# A nanobody against a RiboL-PSP-HEPN domain protein

A phenylalanine sits on a helix near the start of our target, a bacterial RiboL-PSP-HEPN domain-containing protein. Around it, the two ends of the chain come together to form the site our nanobody faces.

The target's sequence is: MEQFDFFGQQLFEEAKYYLENAKLESENAAKAEAFMHASLLLGMSALEAYVNSISEELCKSFNLSIYERSLLSEKQIKINNGSLDLSSSLKMIRLIDRIEFIYCKYSHKAITNEDEWDRSIKQTIDLRNNLVHPKTKIQISYTQVETALNSILNTVNKLFNAVYKQNVPIFNYGLQSIYLE

The starting nanobody is: QVQLVESGGGSVQAGGSLRLSCAASGYTSSIKVFGWFRQAPGKEREGVAALVVKYGSTYYADSVKGRFTVSLDNAKNTVYLQMNSLKPEDTALYYCAAAKRLPPRAFDPGEYDYWGQGTQVTVSA

In silico complex, binder last:
């Protein structure tokens, strides 16, 4: 696997750094809230980057059906001279569907209601969606963002173990960022 | 600002060892990643090794994995590249580099903010 591709990790380190700054901000609640919003959004972007990177790696395999490749690459299927192929047209696939597909296919396990990580990441996705598409004014607590980032880290690690049979390199560093001195 | 000064280059026979040093000075707390790069004549600069300062995690190009080791002495602000089992194809000008943020790709030279002058390594057959 491309251990040299730091893009997901770069975004996750930034998310951790903003959460650290939110905790350190004792005087201005609005500033702390801005840090928490940035942290949550960057954490979700990191998750998407990891999923995209894993999906791109998996799509190089010729052991996938065209439907599986379509789902992983987010590209529509077209017919070209009687053969099925991927088009350049994009197909929007829910992030959770891509995550669950990768996990189930490569771990050879079904997801059940015993899988706390799956429930937790769904709650995290809902939290991000409520932030960017609010029906009412929302207030996000430090604990909610902390839980969300841990959920993202655990989810990425579940995918790494399913696909690469190893932990994601950042797993043991938790929510401590490289930027806080 | 940060200054990087490499040392330890030289000539060795194939199978030999060298240890490169890179002393960092100035605002070194801003450095998040150290990288070693090399450039052989007529070739593009390529990444060799990288180290994430806070975690101590290390990354290596496939061509040097198992033979080279990058390490950091925080007390001296000095990063090292231990090069063992050297081959003629390791002959190059070796650069130390530092980044203020985690680069999206460990071996993208455009993501590194500070560069040393380079130190020559020559490996004879």
């Amino acid at each position: 696997m491309e251990q040299f591709d730091f893009f997901g990790q770069q975004l996750f380190e930034e998310a951790k750094y903003y959460l650290e700054n939110a905790k350190l901000e004792s005087e201005n609640a609005a500033k702390a809230e801005a840090f928490m919003h940035a942290s949550l959004l960057l954490g979700m972007s990191a998750l998407e980057a990891y999923v995209n990177s894993i999906s791109e790696e998996l799509c190089k395999s010729f052991n996938l059906s065209i439907y599986e490749r379509s789902l992983l690459s987010e590209k529509q299927i077209k017919i070209n001279n009687g053969s099925l192929d991927l088009s350049s047209s994009l197909k929007m696939i829910r992030l959770i569907d891509r995550i669950e597909f990768i996990y189930c296919k490569y771990s050879h396990k079904a997801i059940t209601n015993e899988d706390e990580w799956d429930r937790s990441i769904k709650q995290t996705i809902d939290l991000r969606n409520n932030l960017v598409h609010p029906k009412t004014k929302i207030q996000i607590s430090y604990t909610q963002v902390e839980t969300a980032l841990n959920s993202i880290l655990n989810t990425v690690n579940k995918l790494f173990n399913a696909v690469y049979k190893q932990n994601v390199p950042i797993f043991n560093y938790g929510l401590q960022s490289i930027y806080l001195e | 600002q940060v200054q990087l000064v490499e040392s330890g280059g030289g000539s060795v026979q194939a199978g030999g060892s060298l240890r490169l040093s890179c002393a960092a000075s100035g605002y070194t707390s801003s450095i998040k990643v150290f990288g070693w790069f090399r450039q052989a004549p007529g070739k593009e600069r390529e990444g060799v090794a990288a180290l994430v300062v806070k975690y101590g995690s290390t990354y290596y190009a496939d061509s040097v994995k198992g033979r080279f080791t990058v390490s950091l002495d925080n007390a001296k602000n000095t990063v090292y590249l231990q090069m063992n089992s050297l081959k003629p194809e390791d002959t190059a000008l070796y650069y130390c580099a530092a980044a203020k943020r985690l680069p999206p790709r460990a071996f993208d030279p455009g993501e590194y903010d500070y560069w040393g002058q380079g130190t020559q390594v020559t490996v004879s057959a």

Every structure and binding effect here is computed, so however plausible it looks, it is a prediction and has not been measured. Numbering runs sequentially along each chain, with no antibody scheme.

That phenylalanine is the target's Phe6. The target residues we meet lie between positions 2 and 16 or between 173 and 181, while those from 29 to 111 are the binder's. We compare each mutant with the working design, the best one so far.

## Around the target's Phe6

We begin with Ser30→Phe/Tyr59→Phe/Arg101→Glu/Pro103→Lys. Ser30 has no lasting contact, Tyr59 lies against the target's Phe4 and Phe6, Arg101 against Tyr179, and Pro103 against Phe6. The interface after these edits is predicted to be far less stable. No reliable pose emerges, and we cannot single out a cause.

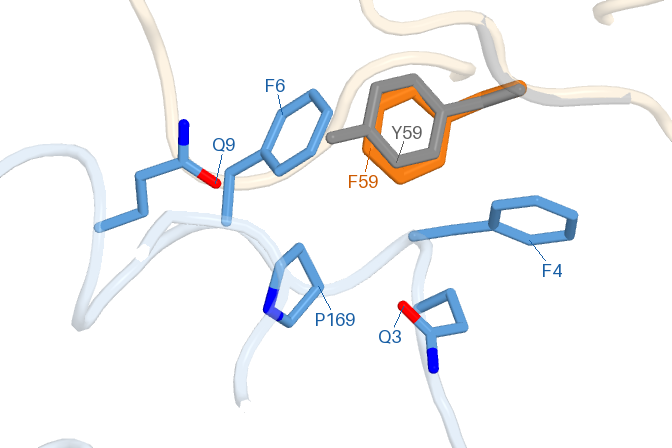
Tyr59→Phe is laid onto the earlier pose near target Phe4 and Phe6, with the old side chain gray, the new one orange and the target's residues blue. In every panel, a dashed line is a polar contact in that particular model; a bond that most other predictions lack is treated as absent in the text.

Next is Val33→Ile/Ala50→Phe/Val52→Ile/Pro104→Lys. Val33 and Ala50 make no steady contact, and Val52 grazes the target's Ile178. Pro104 rests on Gln10 and forms backbone hydrogen bonds with Phe6 and Phe7. This mutant is predicted to bind more tightly and becomes the working design.

Phe50 now reaches Phe6, though Pro103 loses it. Lys104 keeps the backbone bonds and leans on Phe7, while the isoleucines add little contact. Extra nonpolar burial may help, but the edits share the credit.

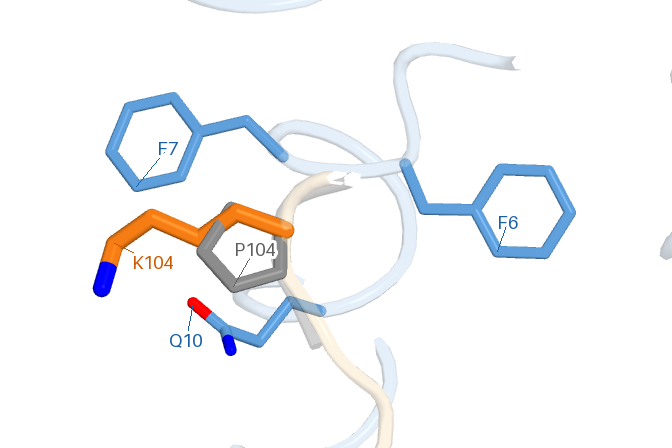
Pro104→Lys is shown with target Phe6, Phe7 and Gln10.

In CDR2, take Ser57→Gly/Tyr59→Lys. Ser57 brushes the target's Tyr173, and Tyr59 covers Phe4 and Phe6. In summary, we expect a large setback, and the mutant finds no convincing placement. A charged lysine may suit those rings poorly, or glycine may loosen the loop.

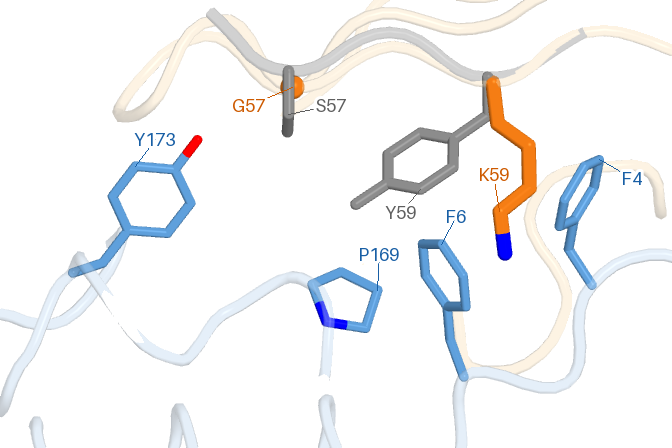
Ser57→Gly/Tyr59→Lys is laid onto the earlier pose near target Phe4, Phe6 and Tyr173.

## Along the edges of the site

Val53→Pro changes a CDR2 residue with no regular target contact. The modelled interface is about as stable as before, so we keep valine. Proline stays clear of the target too, and Phe50's loss of contact with Phe6 carries no evident cost.

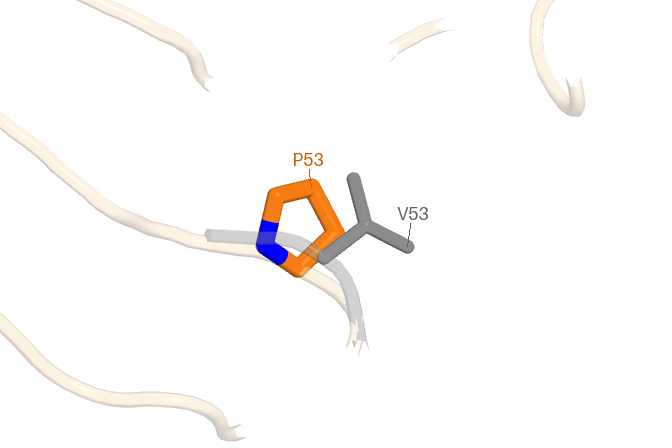
Val53→Pro is shown with no target residue close enough to draw.

Now consider Ser29→Arg/Glu111→Asp, where the old residues just skim the target's Glu181 and Gln10, respectively. The result is a tighter binder in the prediction, and we carry both edits forward.

Arg29 still only skims Glu181, and Asp111 has no steady partner. Ile52 settles against Ile178, while Lys104 loses its backbone bond to Phe7. A positive charge near the target's acidic end might help, but the contacts offer no clear explanation.

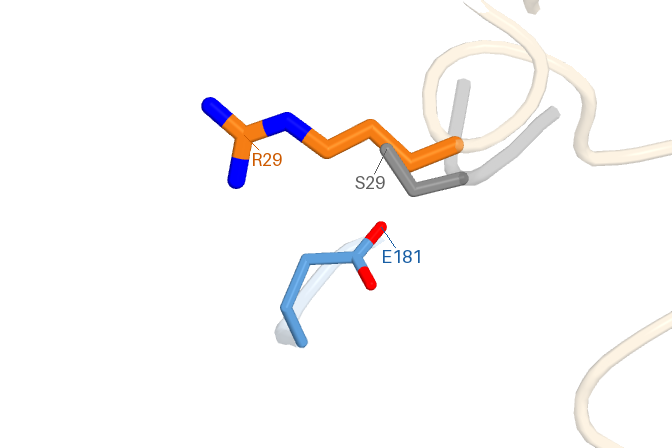
Ser29→Arg is shown beside target Glu181.

## Facing the target's C-terminal stretch

With Tyr55→Met/Arg101→Lys, we replace the residue beside the target's Tyr179, Arg101, along with a well-connected tyrosine. Tyr55 hydrogen-bonds to Glu13, Lys16 and the Gln176 backbone, and nestles against Glu13, Tyr173 and Ile178. The computed verdict is a large setback, with no dependable pose. Methionine has neither ring nor hydroxyl, which makes it the likelier cause, though not a proven one.

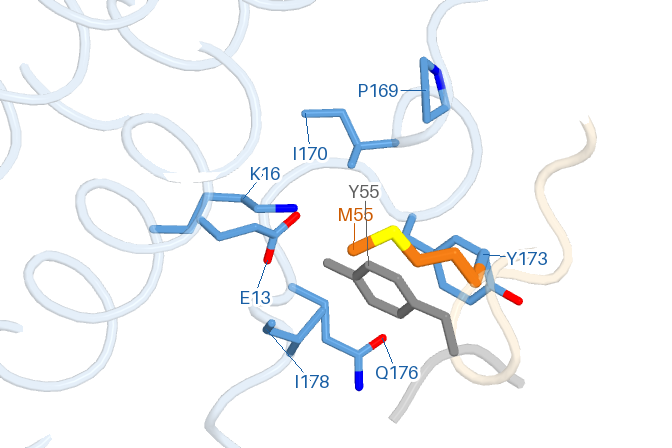
Tyr55→Met is shown among target Glu13, Lys16, Tyr173, Gln176 and Ile178.

Arg101→Trp alters just the CDR3 residue lying against the target's Tyr179. The interface is predicted to be roughly as stable as before, and arginine stays. Tryptophan meets the same tyrosine, suggesting that either flat group serves and the charge is dispensable.

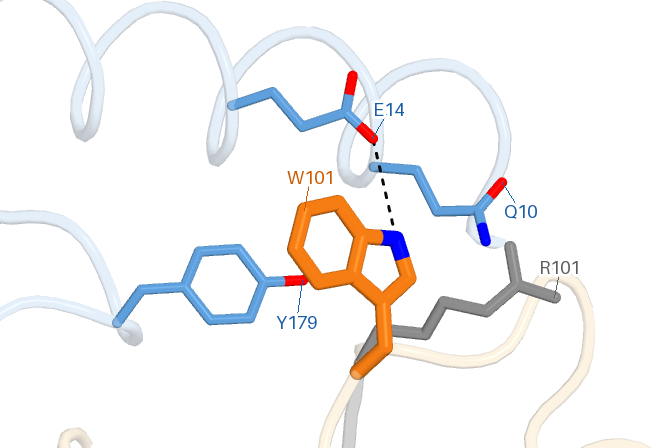
Arg101→Trp is shown with target Gln10, Glu14 and Tyr179.

## CDR3 and its neighbors

Phe107→Asn replaces a ring that rests on the target's Gln3 and Phe4. This mutant is expected to bind more tightly, and it becomes our working design.

Asn107 retains only Phe4, and Phe50 shifts from Phe6 to Phe4. Farther away, Lys32 gains contact with Ile178 as Ile52 loses it, and Lys54 bonds to the Ser177 backbone. Perhaps the smaller side chain lets the whole nanobody seat better.

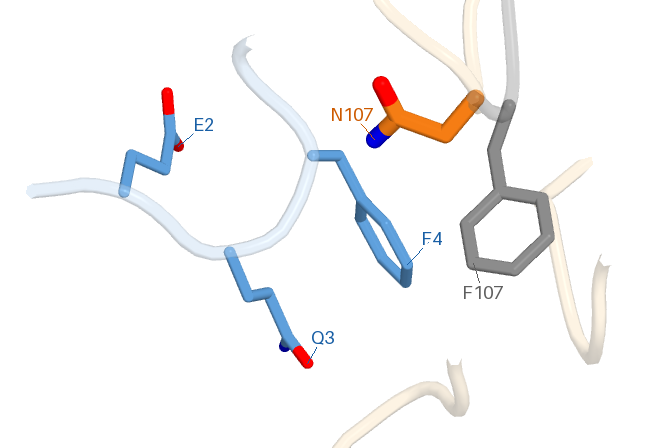
Phe107→Asn is shown beside target Glu2, Gln3 and Phe4.

Then comes Arg29→Ser/Arg101→Tyr/Lys104→Phe/Asn107→Phe. The arginines lightly touch the target's Glu181 and Tyr179, Lys104 holds the Phe6 and Phe7 backbone and leans on Phe7, and Asn107 meets Phe4. Overall, the prediction is a setback.

Tyr101 lies against Tyr179, but Phe104 lacks the backbone bond to Phe7, and the rearrangements that came with Asn107 reverse. The restored ring at 107 plausibly contributes, although the other edits may too.

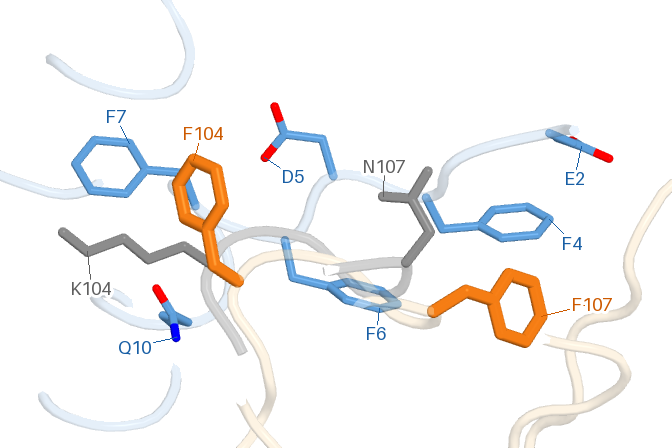
Lys104→Phe/Asn107→Phe is shown with target Glu2, Phe4, Phe6, Phe7 and Gln10.

Leu102→Phe concerns a residue that spans both ends of the target. Leu102 fits among Phe6, Gln9, Gln10 and Ile178, and its backbone bonds to Gln10 and Tyr179. The computed interface is much less stable after this edit.

The ring keeps those neighbors, but the bond to Tyr179 disappears. So do Lys32's salt bridge to Glu181 and framework Asp62's hydrogen bond to Gln3. The space seems sized for leucine, with a larger group pushing the partners out of alignment.

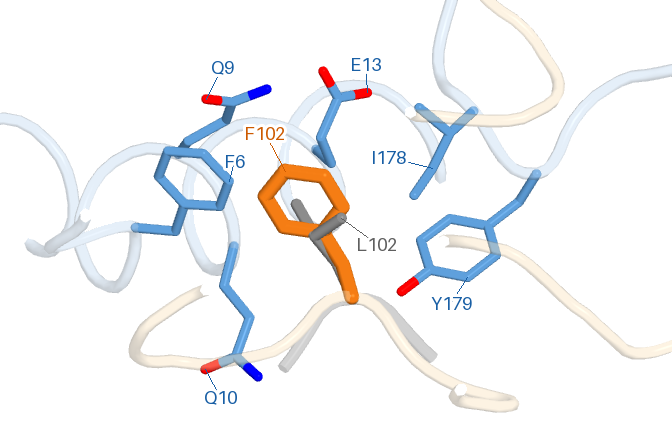
Leu102→Phe is shown among target Phe6, Gln9, Gln10, Ile178 and Tyr179.

Tyr55→Phe/Ser57→Pro/Leu102→Phe/Lys104→Asn spans CDR2 and CDR3. Tyr55 bonds to the target's Glu13, Lys16 and Gln176, and Ser57 grazes Tyr173. Leu102 bridges the target's two ends, and Lys104 sits at Phe6 and Phe7. We get a far looser predicted binder, without a trustworthy pose. Phe102 is already costly alone, so this tells us little about the other edits.

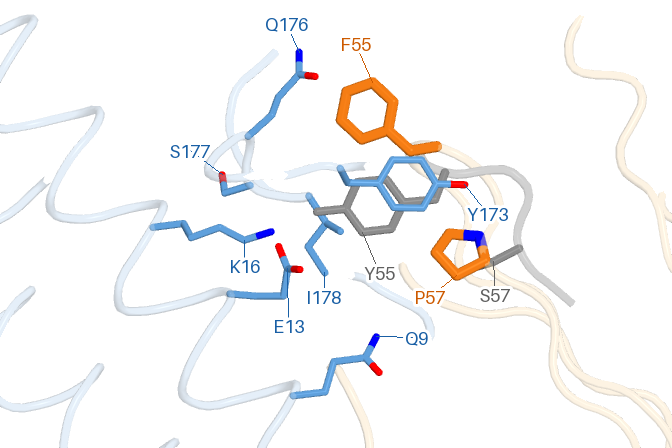
Tyr55→Phe/Ser57→Pro is shown near target Glu13, Lys16, Tyr173, Gln176 and Ile178.

Lys104→Leu isolates the residue that leans on the target's Phe7 and bonds to the backbone there and at Phe6. This edit amounts to a predicted setback. Leucine preserves all those contacts, and only framework Ala61's contact with Phe4 goes. Lysine's charge may suit the acidic surroundings, but the contacts do not settle it.

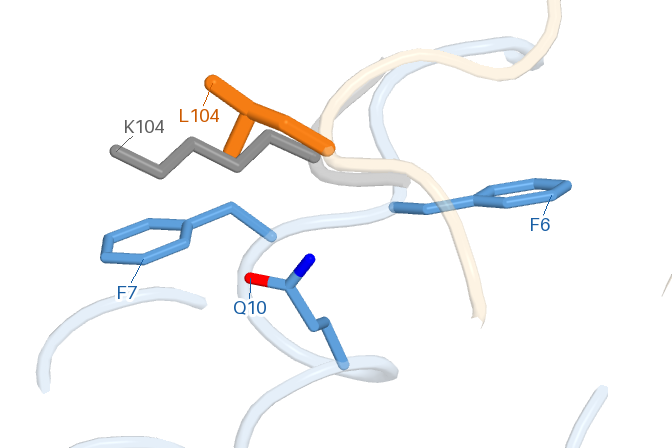
Lys104→Leu is shown with target Phe6, Phe7 and Gln10.

## Across both ends of the target

In CDR1, Lys32→Arg replaces a side chain that runs along the target's Ile178 and Tyr179 and forms a salt bridge with Glu181. The modelled interface is about as stable as before, so lysine remains. Arginine keeps the packing and trades the salt bridge for hydrogen bonds to the Ile178 and Tyr179 backbone, apparently an even exchange.

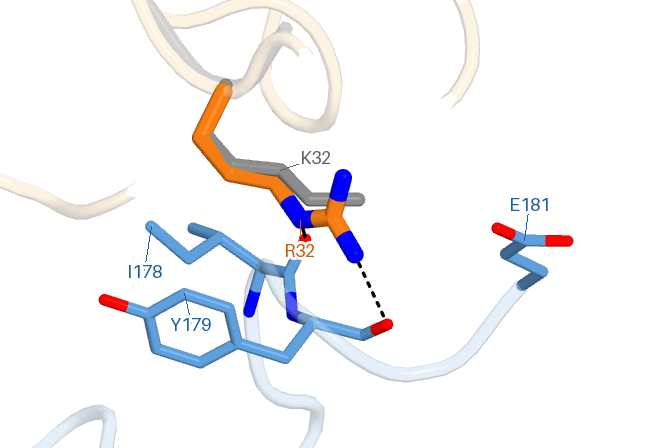
Lys32→Arg is shown with target Ile178, Tyr179 and Glu181.

Asn107→Trp returns us to the position beside the target's Phe4. The resulting nanobody is predicted to bind more loosely.

Tryptophan adds hydrogen bonds to Glu2 and Gln3 and lies against Gln3 and Phe4. Yet Phe50 swings back to Phe6, Ala61 leaves Phe4, and Lys54 loses its bond to Ser177. As with phenylalanine, a bulky ring here seems to gain local contacts at the expense of the overall fit.

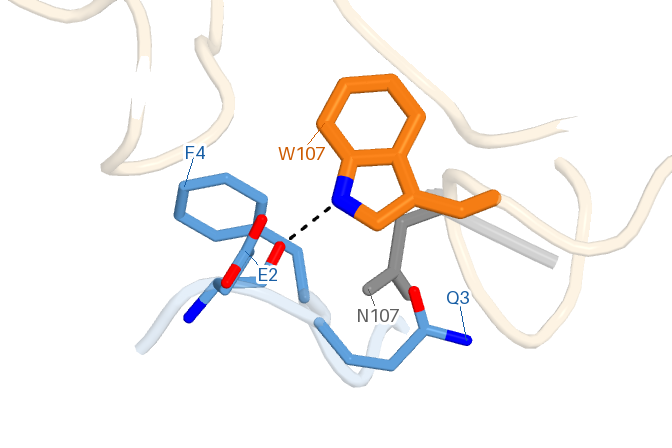
Asn107→Trp is shown beside target Glu2, Gln3 and Phe4.

Consider Arg29→Lys/Phe50→Trp/Tyr55→Phe/Asn107→Met. Arg29 skims the target's Glu181, Phe50 and Asn107 meet Phe4, and Tyr55 bonds to Glu13, Lys16 and Gln176. Taken together, these edits are a large predicted setback.

Trp50 and Met107 still meet Phe4, and Lys29 drifts clear. Phe55 keeps its packing and gains a backbone bond to Tyr173, but the tyrosine's hydrogen bonds vanish. Ile33 reaches Phe6, while Leu102 loses both Phe6 and its bond to Tyr179. The missing hydroxyl is a plausible cause, though it is not isolated.

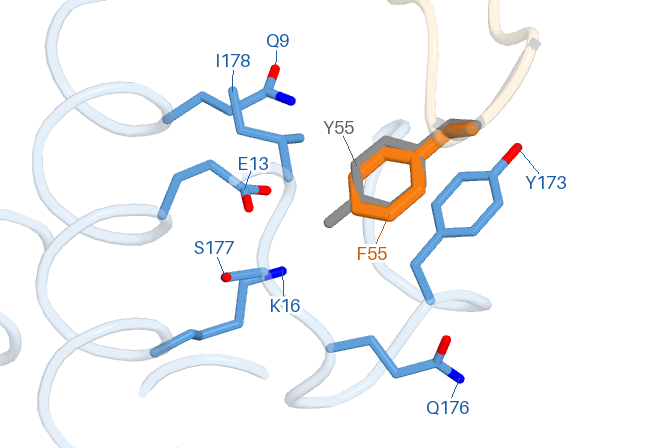
Tyr55→Phe is shown among target Glu13, Lys16, Tyr173, Gln176 and Ile178.

## What the predictions favor

The best design carries Ser29→Arg/Val33→Ile/Ala50→Phe/Val52→Ile/Pro104→Lys/Phe107→Asn/Glu111→Asp. It is predicted to bind far better than the start, with a confidently modelled interface.

Its sequence is: QVQLVESGGGSVQAGGSLRLSCAASGYTRSIKIFGWFRQAPGKEREGVAFLIVKYGSTYYADSVKGRFTVSLDNAKNTVYLQMNSLKPEDTALYYCAAAKRLPKRANDPGDYDYWGQGTQVTVSA

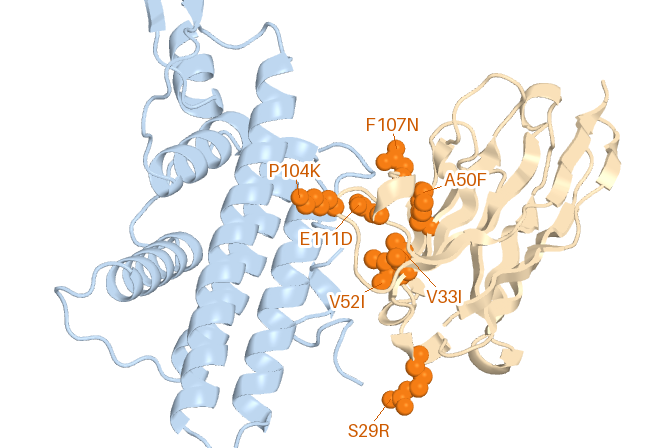
The final complex shows the target in pale blue and the binder in pale orange, with side chains that differ from the start as orange spheres.

The predictions favor a binder that holds both ends of the target. Leucine at binder position 102 bridges them, and tyrosine at 55 supplies a ring for Tyr173 and Ile178 and a hydroxyl for Glu13 and Lys16. Aromatic residues at 50 and 59 cover the target's Phe4 and Phe6, while the backbone at 104 and 106 pairs with that same stretch. The case for 50, 55 and 59 rests on contacts and combined edits.

Along the target's tail, the binder keeps Lys54 and takes either lysine or arginine at 32, while 101 accepts arginine or tryptophan. Lysine is favored over leucine at 104, and compact asparagine at 107. The predictions argue against enlarging Leu102 to phenylalanine, placing a bulky ring at 107 and, less certainly, replacing Tyr55 or Tyr59.